# Designing a helical minibinder for an SH3b domain-containing protein

How does a small protein cover an oily helix while also meeting the polar groups around it? That is the problem posed by this site on an SH3b domain-containing protein from Aurantimonadaceae, where hydrophobic side chains lie near charged residues and loop backbone.

The target sequence: MRFNPRRHTWRIICVATVFATIATPGSAGVDLPVPRFVSLKASKANVRSGPSLSYQISWVYVRSGIPLEIYQEFGNWRRIRGMDGKSGWINGALLSGRRTAQVASWAQTPVPLYAAPDKRSAVDAKLEQGVILNDLSCDGRWCAVAVRQAQINGYLRQRVLWGVYPNEKINQASQSWLSQVMEIFGNVF

The starting binder, 93 residues forming three helices: SNAAERLQAAYNEYMAAIEELLLAFMADVDADPYKYKEYLAVLEKDAKKETKRFLKNNSGMSDKQIDERAQKIWEKAEVLALQYVEMKKAEAQ

A model of the two together, with the target as the first chain:
Amino acid sequence: MRFNPRRHTWRIICVATVFATIATPGSAGVDLPVPRFVSLKASKANVRSGPSLSYQISWVYVRSGIPLEIYQEFGNWRRIRGMDGKSGWINGALLSGRRTAQVASWAQTPVPLYAAPDKRSAVDAKLEQGVILNDLSCDGRWCAVAVRQAQINGYLRQRVLWGVYPNEKINQASQSWLSQVMEIFGNVF
Amino acid sequence: SNAAERLQAAYNEYMAAIEELLLAFMADVDADPYKYKEYLAVLEKDAKKETKRFLKNNSGMSDKQIDERAQKIWEKAEVLALQYVEMKKAEAQ
């Protein structure tokens, strides 16, 4: 439950102290690009028609790791869209900057999973649309990925993926670094 | 049970705020690792602020204890933040 009484009760609470003029809530001053890809952290997440709990639930995600594109922000809420083009508002606390991808709806499936970042390399598996891919490392043309359910790794062209922009580079060491520092802050007590 | 749910929600909000600060730091260092000092200063200020806010609202700790805890967390994170800067400088060579 998001609990930020400042935005909803300023007239009633009369929190007219010096501190009311100093800081914005949470990470409001953070300059992250919009649009950007994130992944669903929660294993169950309501998607709403607007950026608060008062808006109707439009649908519910029931699987973590889904790649989602944030294209609008309001407070702690993020307007997202999935591979199917459906959009709605989700609480940002249910999202993670950890990058995942899916075999895209526009790809001619099944797509080959290559042993190396070269179309002439061996094909180790073929993947259907919507397969979630983890542990991304992308050089702008190819992504090294993990297919965790099959316990296999390989390479896919970035253009067959939802969750990665054309020419985008994703560094695995940077993703690992983020996880390590998050653990430090998570041991907060 | 309601108290536990409120604590979990507050923790999730805290962790999301921290993650966004870290992602912003990473983006800034990725663009120019040689300007890291100003990025590190902003990260320290903002991350300590979030940690202290969470502890003030969700622990029985005194203000002195909160300040000390936030500093200890930052000291651990700072080591990794400087390692990130060095990694990005190396990639630029």

Every structure and outcome here is a computational prediction, not a laboratory measurement. Each round edits the best design so far, called the reference, and is compared with it.

## Round 1: A24L and M26D

Both replacements fall in helix 1. Ala24 grazes the target's Val30 and Leu32, while Met26 rests against its Ser174, Trp177 and Leu178. Once A24L and M26D are in the sequence, predicted affinity is much lower.

The binder shifts, and neither new residue keeps a steady contact. Aspartate probably suits that oily patch poorly, though leucine could also crowd the interface.

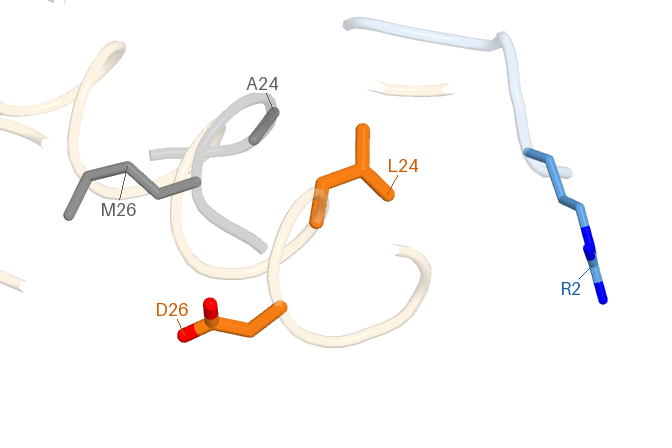
M26D and A24L with the target's Arg2, showing old side chains in gray, new ones in orange and target residues in blue. In every panel, a dashed line is a polar contact in that particular model; a bond that most other predictions lack is treated as absent in the text.

## Round 2: I18M

Ile18, in helix 1, lies against the target's Phe185. Our model estimates that I18M leaves binding essentially unchanged.

Methionine meets the same ring, suggesting that either nonpolar shape serves. The reference stays.

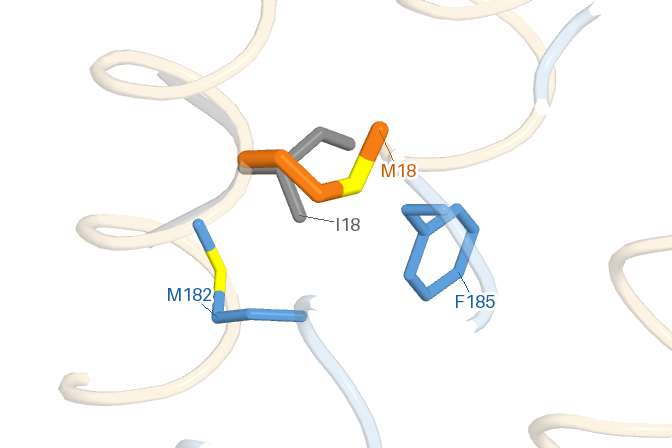
I18M beside the target's Met182 and Phe185.

## Round 3: A9P and L22W

In helix 1, Ala9 has no lasting target contact, whereas Leu22 nestles among the target's Trp177, Leu178, Val181 and Met182. With A9P and L22W, the binder's predicted hold is looser.

Pro9 remains unengaged. Trp22 touches the target's Val181 and Phe185, and the binder's Phe25 loses its contact with Trp177. The bulky ring may disturb nearby packing, or proline may destabilize the helix.

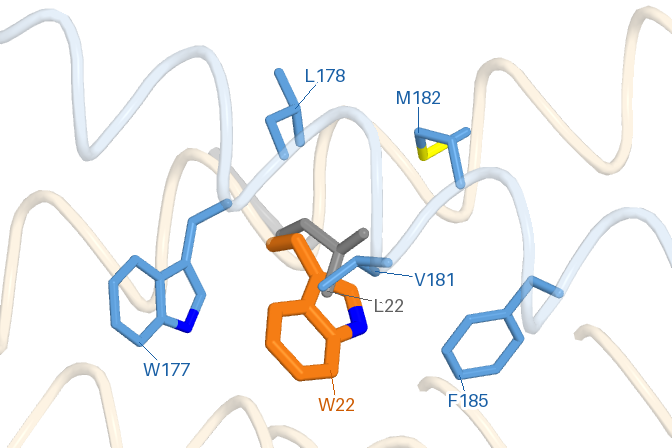
L22W with the target's Trp177, Leu178, Val181, Met182 and Phe185.

## Round 4: A77S

Ala77 faces the target's Phe185 from helix 3. The A77S variant's computed affinity seems about the same as the reference's.

Serine keeps the contact, probably because it is nearly as small. Alanine stays.

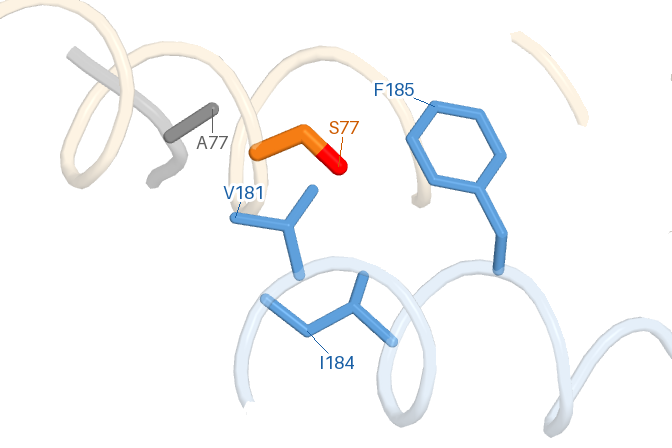
A77S near the target's Val181, Ile184 and Phe185.

## Round 5: R69F

From helix 3, Arg69 hydrogen-bonds to the backbone of the target's Asn187, Val188 and Phe189. With R69F in place, expected affinity is roughly unchanged.

Phenylalanine cannot make those bonds and leans on Val188 instead. Nonpolar contact may compensate, or the bonds may contribute little. Arginine stays.

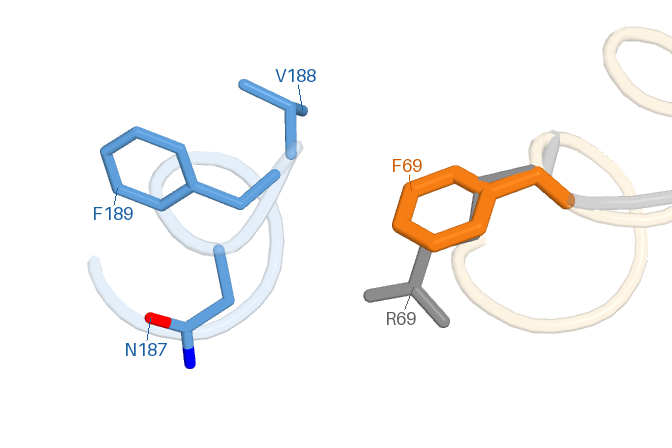
R69F with the target's Asn187, Val188 and Phe189.

## Round 6: L7I and A17Q

In helix 1, Leu7 brushes the target's Phe189, and Ala17 has no consistent partner. Our model estimates that L7I with A17Q makes little difference to binding.

Ile7 still skims Phe189, and Gln17 only just reaches the target's Asn76. Both positions look peripheral, and neither replacement is kept.

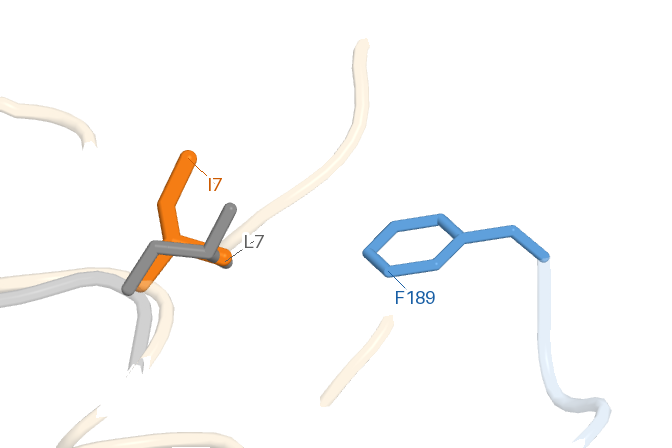
L7I beside the target's Phe189.

## Round 7: K49L

Lys49, in helix 2, makes no steady contact with the target. After K49L, the modelled hold is neither tighter nor looser.

Leucine finds no partner either. The binder's Glu20 loses its salt bridge to the target's Arg36, apparently at little cost. The reference stands.

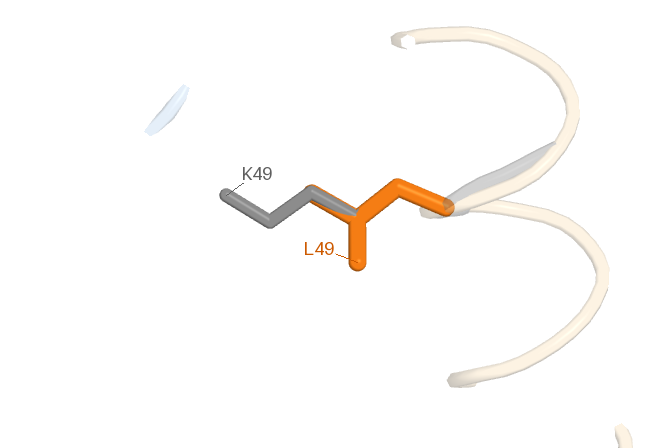
K49L, with no target residue close enough to draw.

## Round 8: A27R

Ala27, in helix 1, has no regular target partner. The A27R variant's predicted affinity appears higher than the reference's.

Arginine hydrogen-bonds to the backbone of the target's Asp31. Its long side chain probably helps by delivering a donor to a loop that alanine cannot reach. This variant becomes the reference.

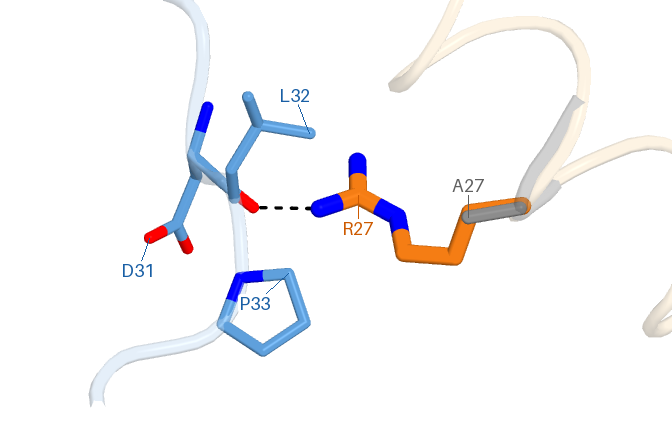
A27R with the target's Asp31, Leu32 and Pro33.

## Round 9: L21M and I73T

Leu21 in helix 1 now touches the target's Ala28, and Ile73 in helix 3 meets its Phe185 and Val188. Once L21M and I73T are introduced, predicted affinity stays about level.

Met21 retains Ala28, while Thr73 contacts Ile184 and Phe185. Threonine's branched shape may preserve enough packing. Neither is carried forward.

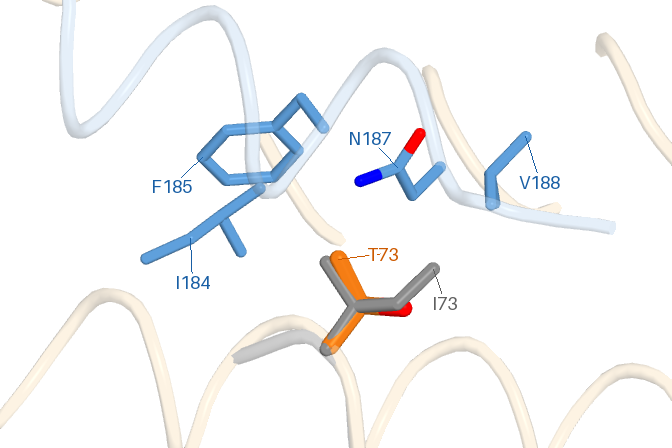
I73T among the target's Ile184, Phe185, Asn187 and Val188.

## Round 10: A81W and K88H

In helix 3, Ala81 lightly touches the target's Trp177, and Lys88 hydrogen-bonds to its Ser174. Our model estimates that A81W with K88H greatly diminishes binding.

Trp81 presses on the target's Val181, His88 has no steady partner, and the binder moves. Crowding by tryptophan is a plausible cause, but its effect cannot be separated from the lost hydrogen bond.

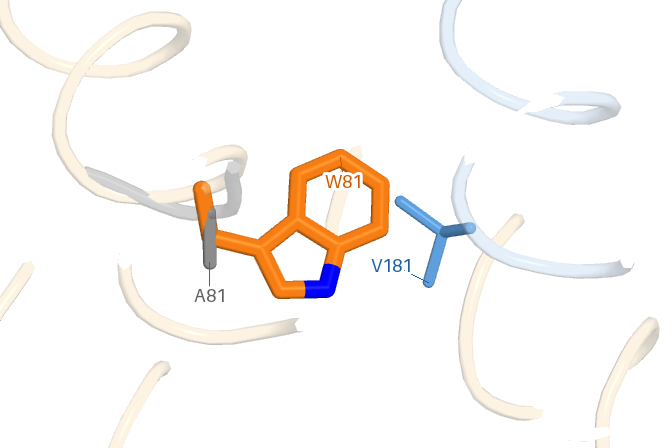
A81W beside the target's Val181.

## Round 11: N12D and D46K

Asn12 in helix 1 grazes the target's Lys41 and Ala93, while Asp46 in helix 2 has no stable contact. With N12D and D46K, the predicted hold is tighter.

Asp12 keeps the same faint contacts. Lys46 hydrogen-bonds to the backbone of the target's Gly29, and the binder's Glu20 gains a bond to the backbone of Ser27. Better anchoring of this loop may explain the gain, although neither replacement is tested alone. Both enter the reference.

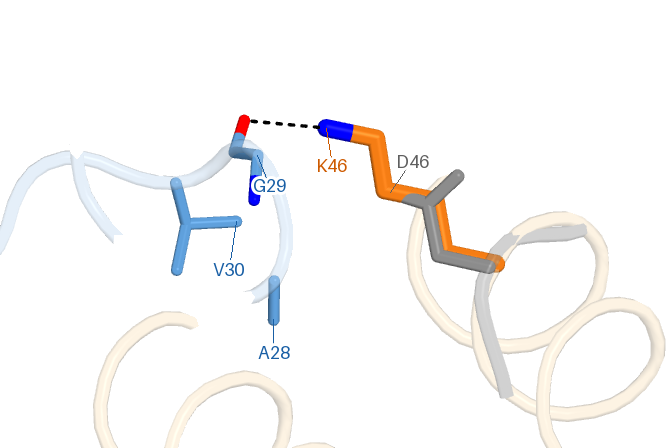
D46K near the target's Ala28, Gly29 and Val30.

## Round 12: L80D

Leu80, in helix 3, sits among the target's Trp177, Gln180, Val181 and Ile184, with a backbone hydrogen bond to Trp177. The L80D variant's computed affinity appears far below the reference's.

Aspartate keeps that bond but packs only against Val181, and the binder shifts. Stripping water from a carboxylate is costly, which likely makes it a poor fit for this hydrophobic patch.

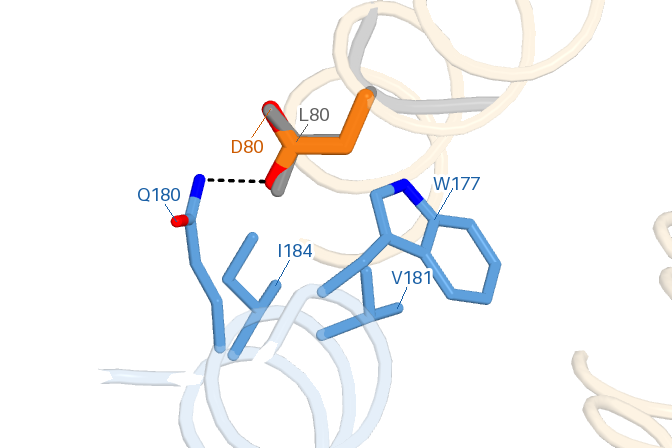
L80D with the target's Trp177, Gln180, Val181 and Ile184.

## Round 13: L22V and W74M

Leu22 in helix 1 contacts the target's Trp177, Leu178, Val181 and Met182, and Trp74 in helix 3 skims its Phe185. Once L22V and W74M are present, predicted affinity is higher.

Val22 gives up Met182, which the binder's Ile18 now touches, and Met74 settles against Phe185. Smaller side chains may let the helices fit together more closely, consistent with round 3, but the credit belongs to the pair. Both join the reference.

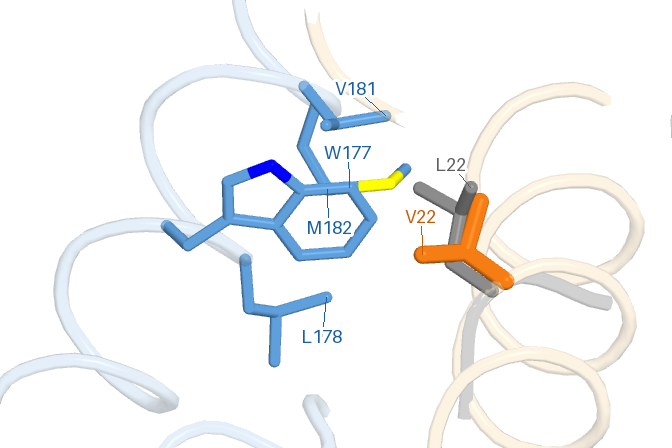
L22V with the target's Trp177, Leu178, Val181 and Met182.

## Round 14: A77P

Ala77 in helix 3 still rests on the target's Phe185. Our model estimates that A77P sharply weakens binding.

Proline touches Ile184 and Phe185, but the binder repositions and its Tyr14 loses a hydrogen bond to Phe185's backbone. Since serine is tolerated here, the likely trouble is helix distortion: proline lacks the amide hydrogen that helical bonding requires.

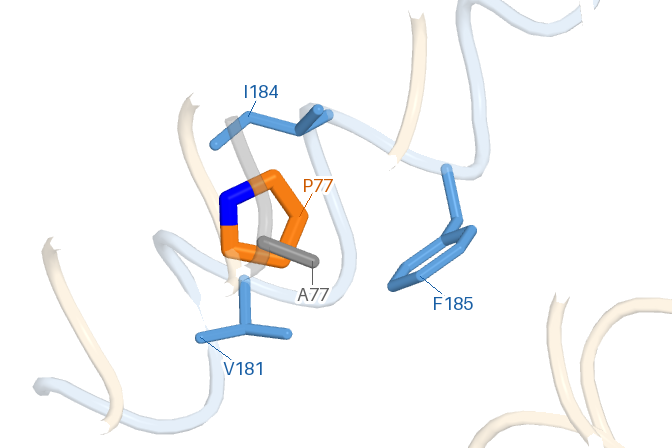
A77P near the target's Val181, Ile184 and Phe185.

## Round 15: D12E and A24P

In helix 1, Asp12 brushes the target's Ala93, and Ala24 now lies against its Val30. After D12E and A24P, the modelled hold is much looser.

Neither new residue has a steady contact, and the displaced binder loses Glu19's hydrogen bond to the target's Ser96. Proline within the helix is the likelier cause, though the pairing leaves this uncertain.

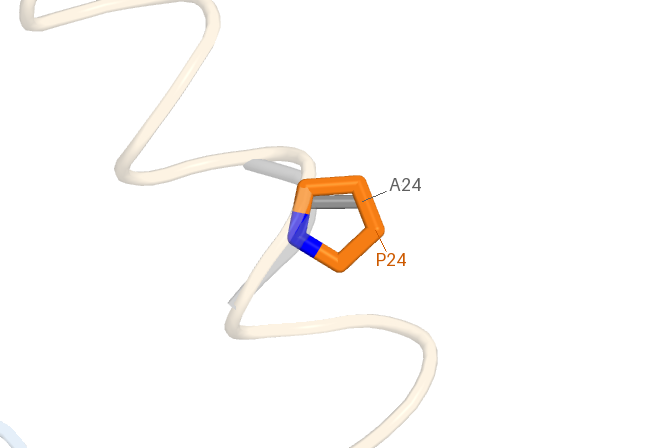
A24P, with no target residue near enough to show.

## Round 16: T51M and L55I

In helix 2, Thr51 grazes the target's Phe185 and Val188, while Leu55 covers its Val188 and Phe189. With T51M and L55I, predicted affinity seems much like the reference's.

Met51 packs against Phe185, and Ile55 keeps leucine's partners. The contacts do not explain why the added packing brings no gain. Neither replacement is kept.

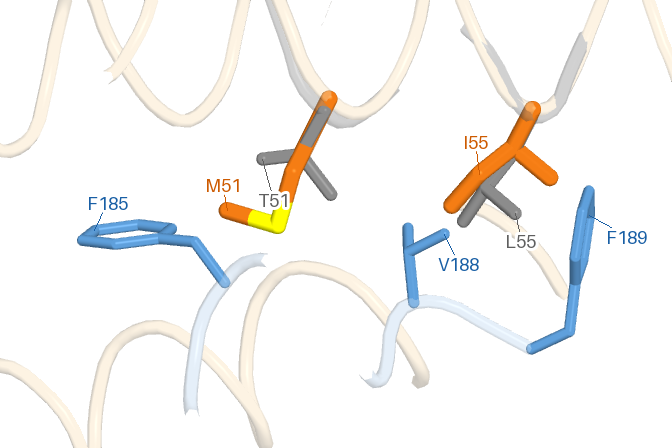
T51M and L55I with the target's Phe185, Val188 and Phe189.

## The resulting design

The best design is the round 13 variant, carrying N12D, L22V, A27R, D46K and W74M. Its predicted binding is far better than the starting binder's, and its interface is modelled with confidence.

Its sequence: SNAAERLQAAYDEYMAAIEELVLAFMRDVDADPYKYKEYLAVLEKKAKKETKRFLKNNSGMSDKQIDERAQKIMEKAEVLALQYVEMKKAEAQ

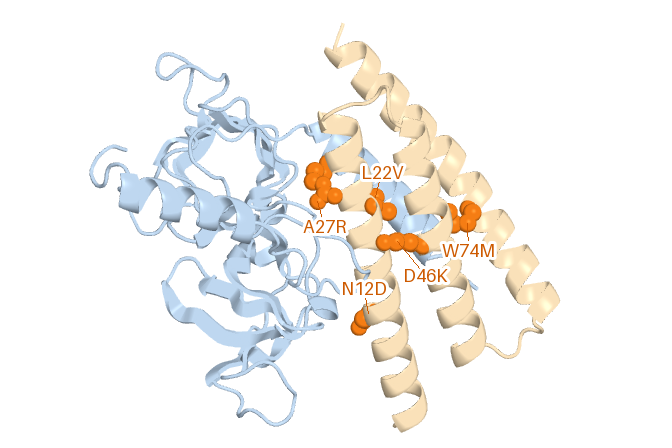
The final complex, with the target in pale blue, the binder in pale orange and side chains that differ from the start as orange spheres.

## What this target wants from a binder

The predictions favor nonpolar coverage of the target's Trp177, Leu178, Val181 and Phe185. Binder Leu80 has the clearest support, with Ile18, Val22, Met26 and Met74 sharing this surface. Moderate size appears suitable at 22 and 74, and small residues at 24, 77 and 81, although only 77 is varied alone.

Around that core, the predictions favor long hydrogen-bond donors that reach the target's loop backbone: binder Arg27 to Asp31 and, less certainly, Lys46 to Gly29. The binder's Tyr11, Tyr14, Glu19, Glu20 and Tyr84 also make polar contacts, but their importance is untested.

The predictions argue against aspartate on the oily face, at binder position 80 and probably 26, and against proline within the helices, most clearly at 77. Evidence from paired replacements also cautions against tryptophan at 22 or 81.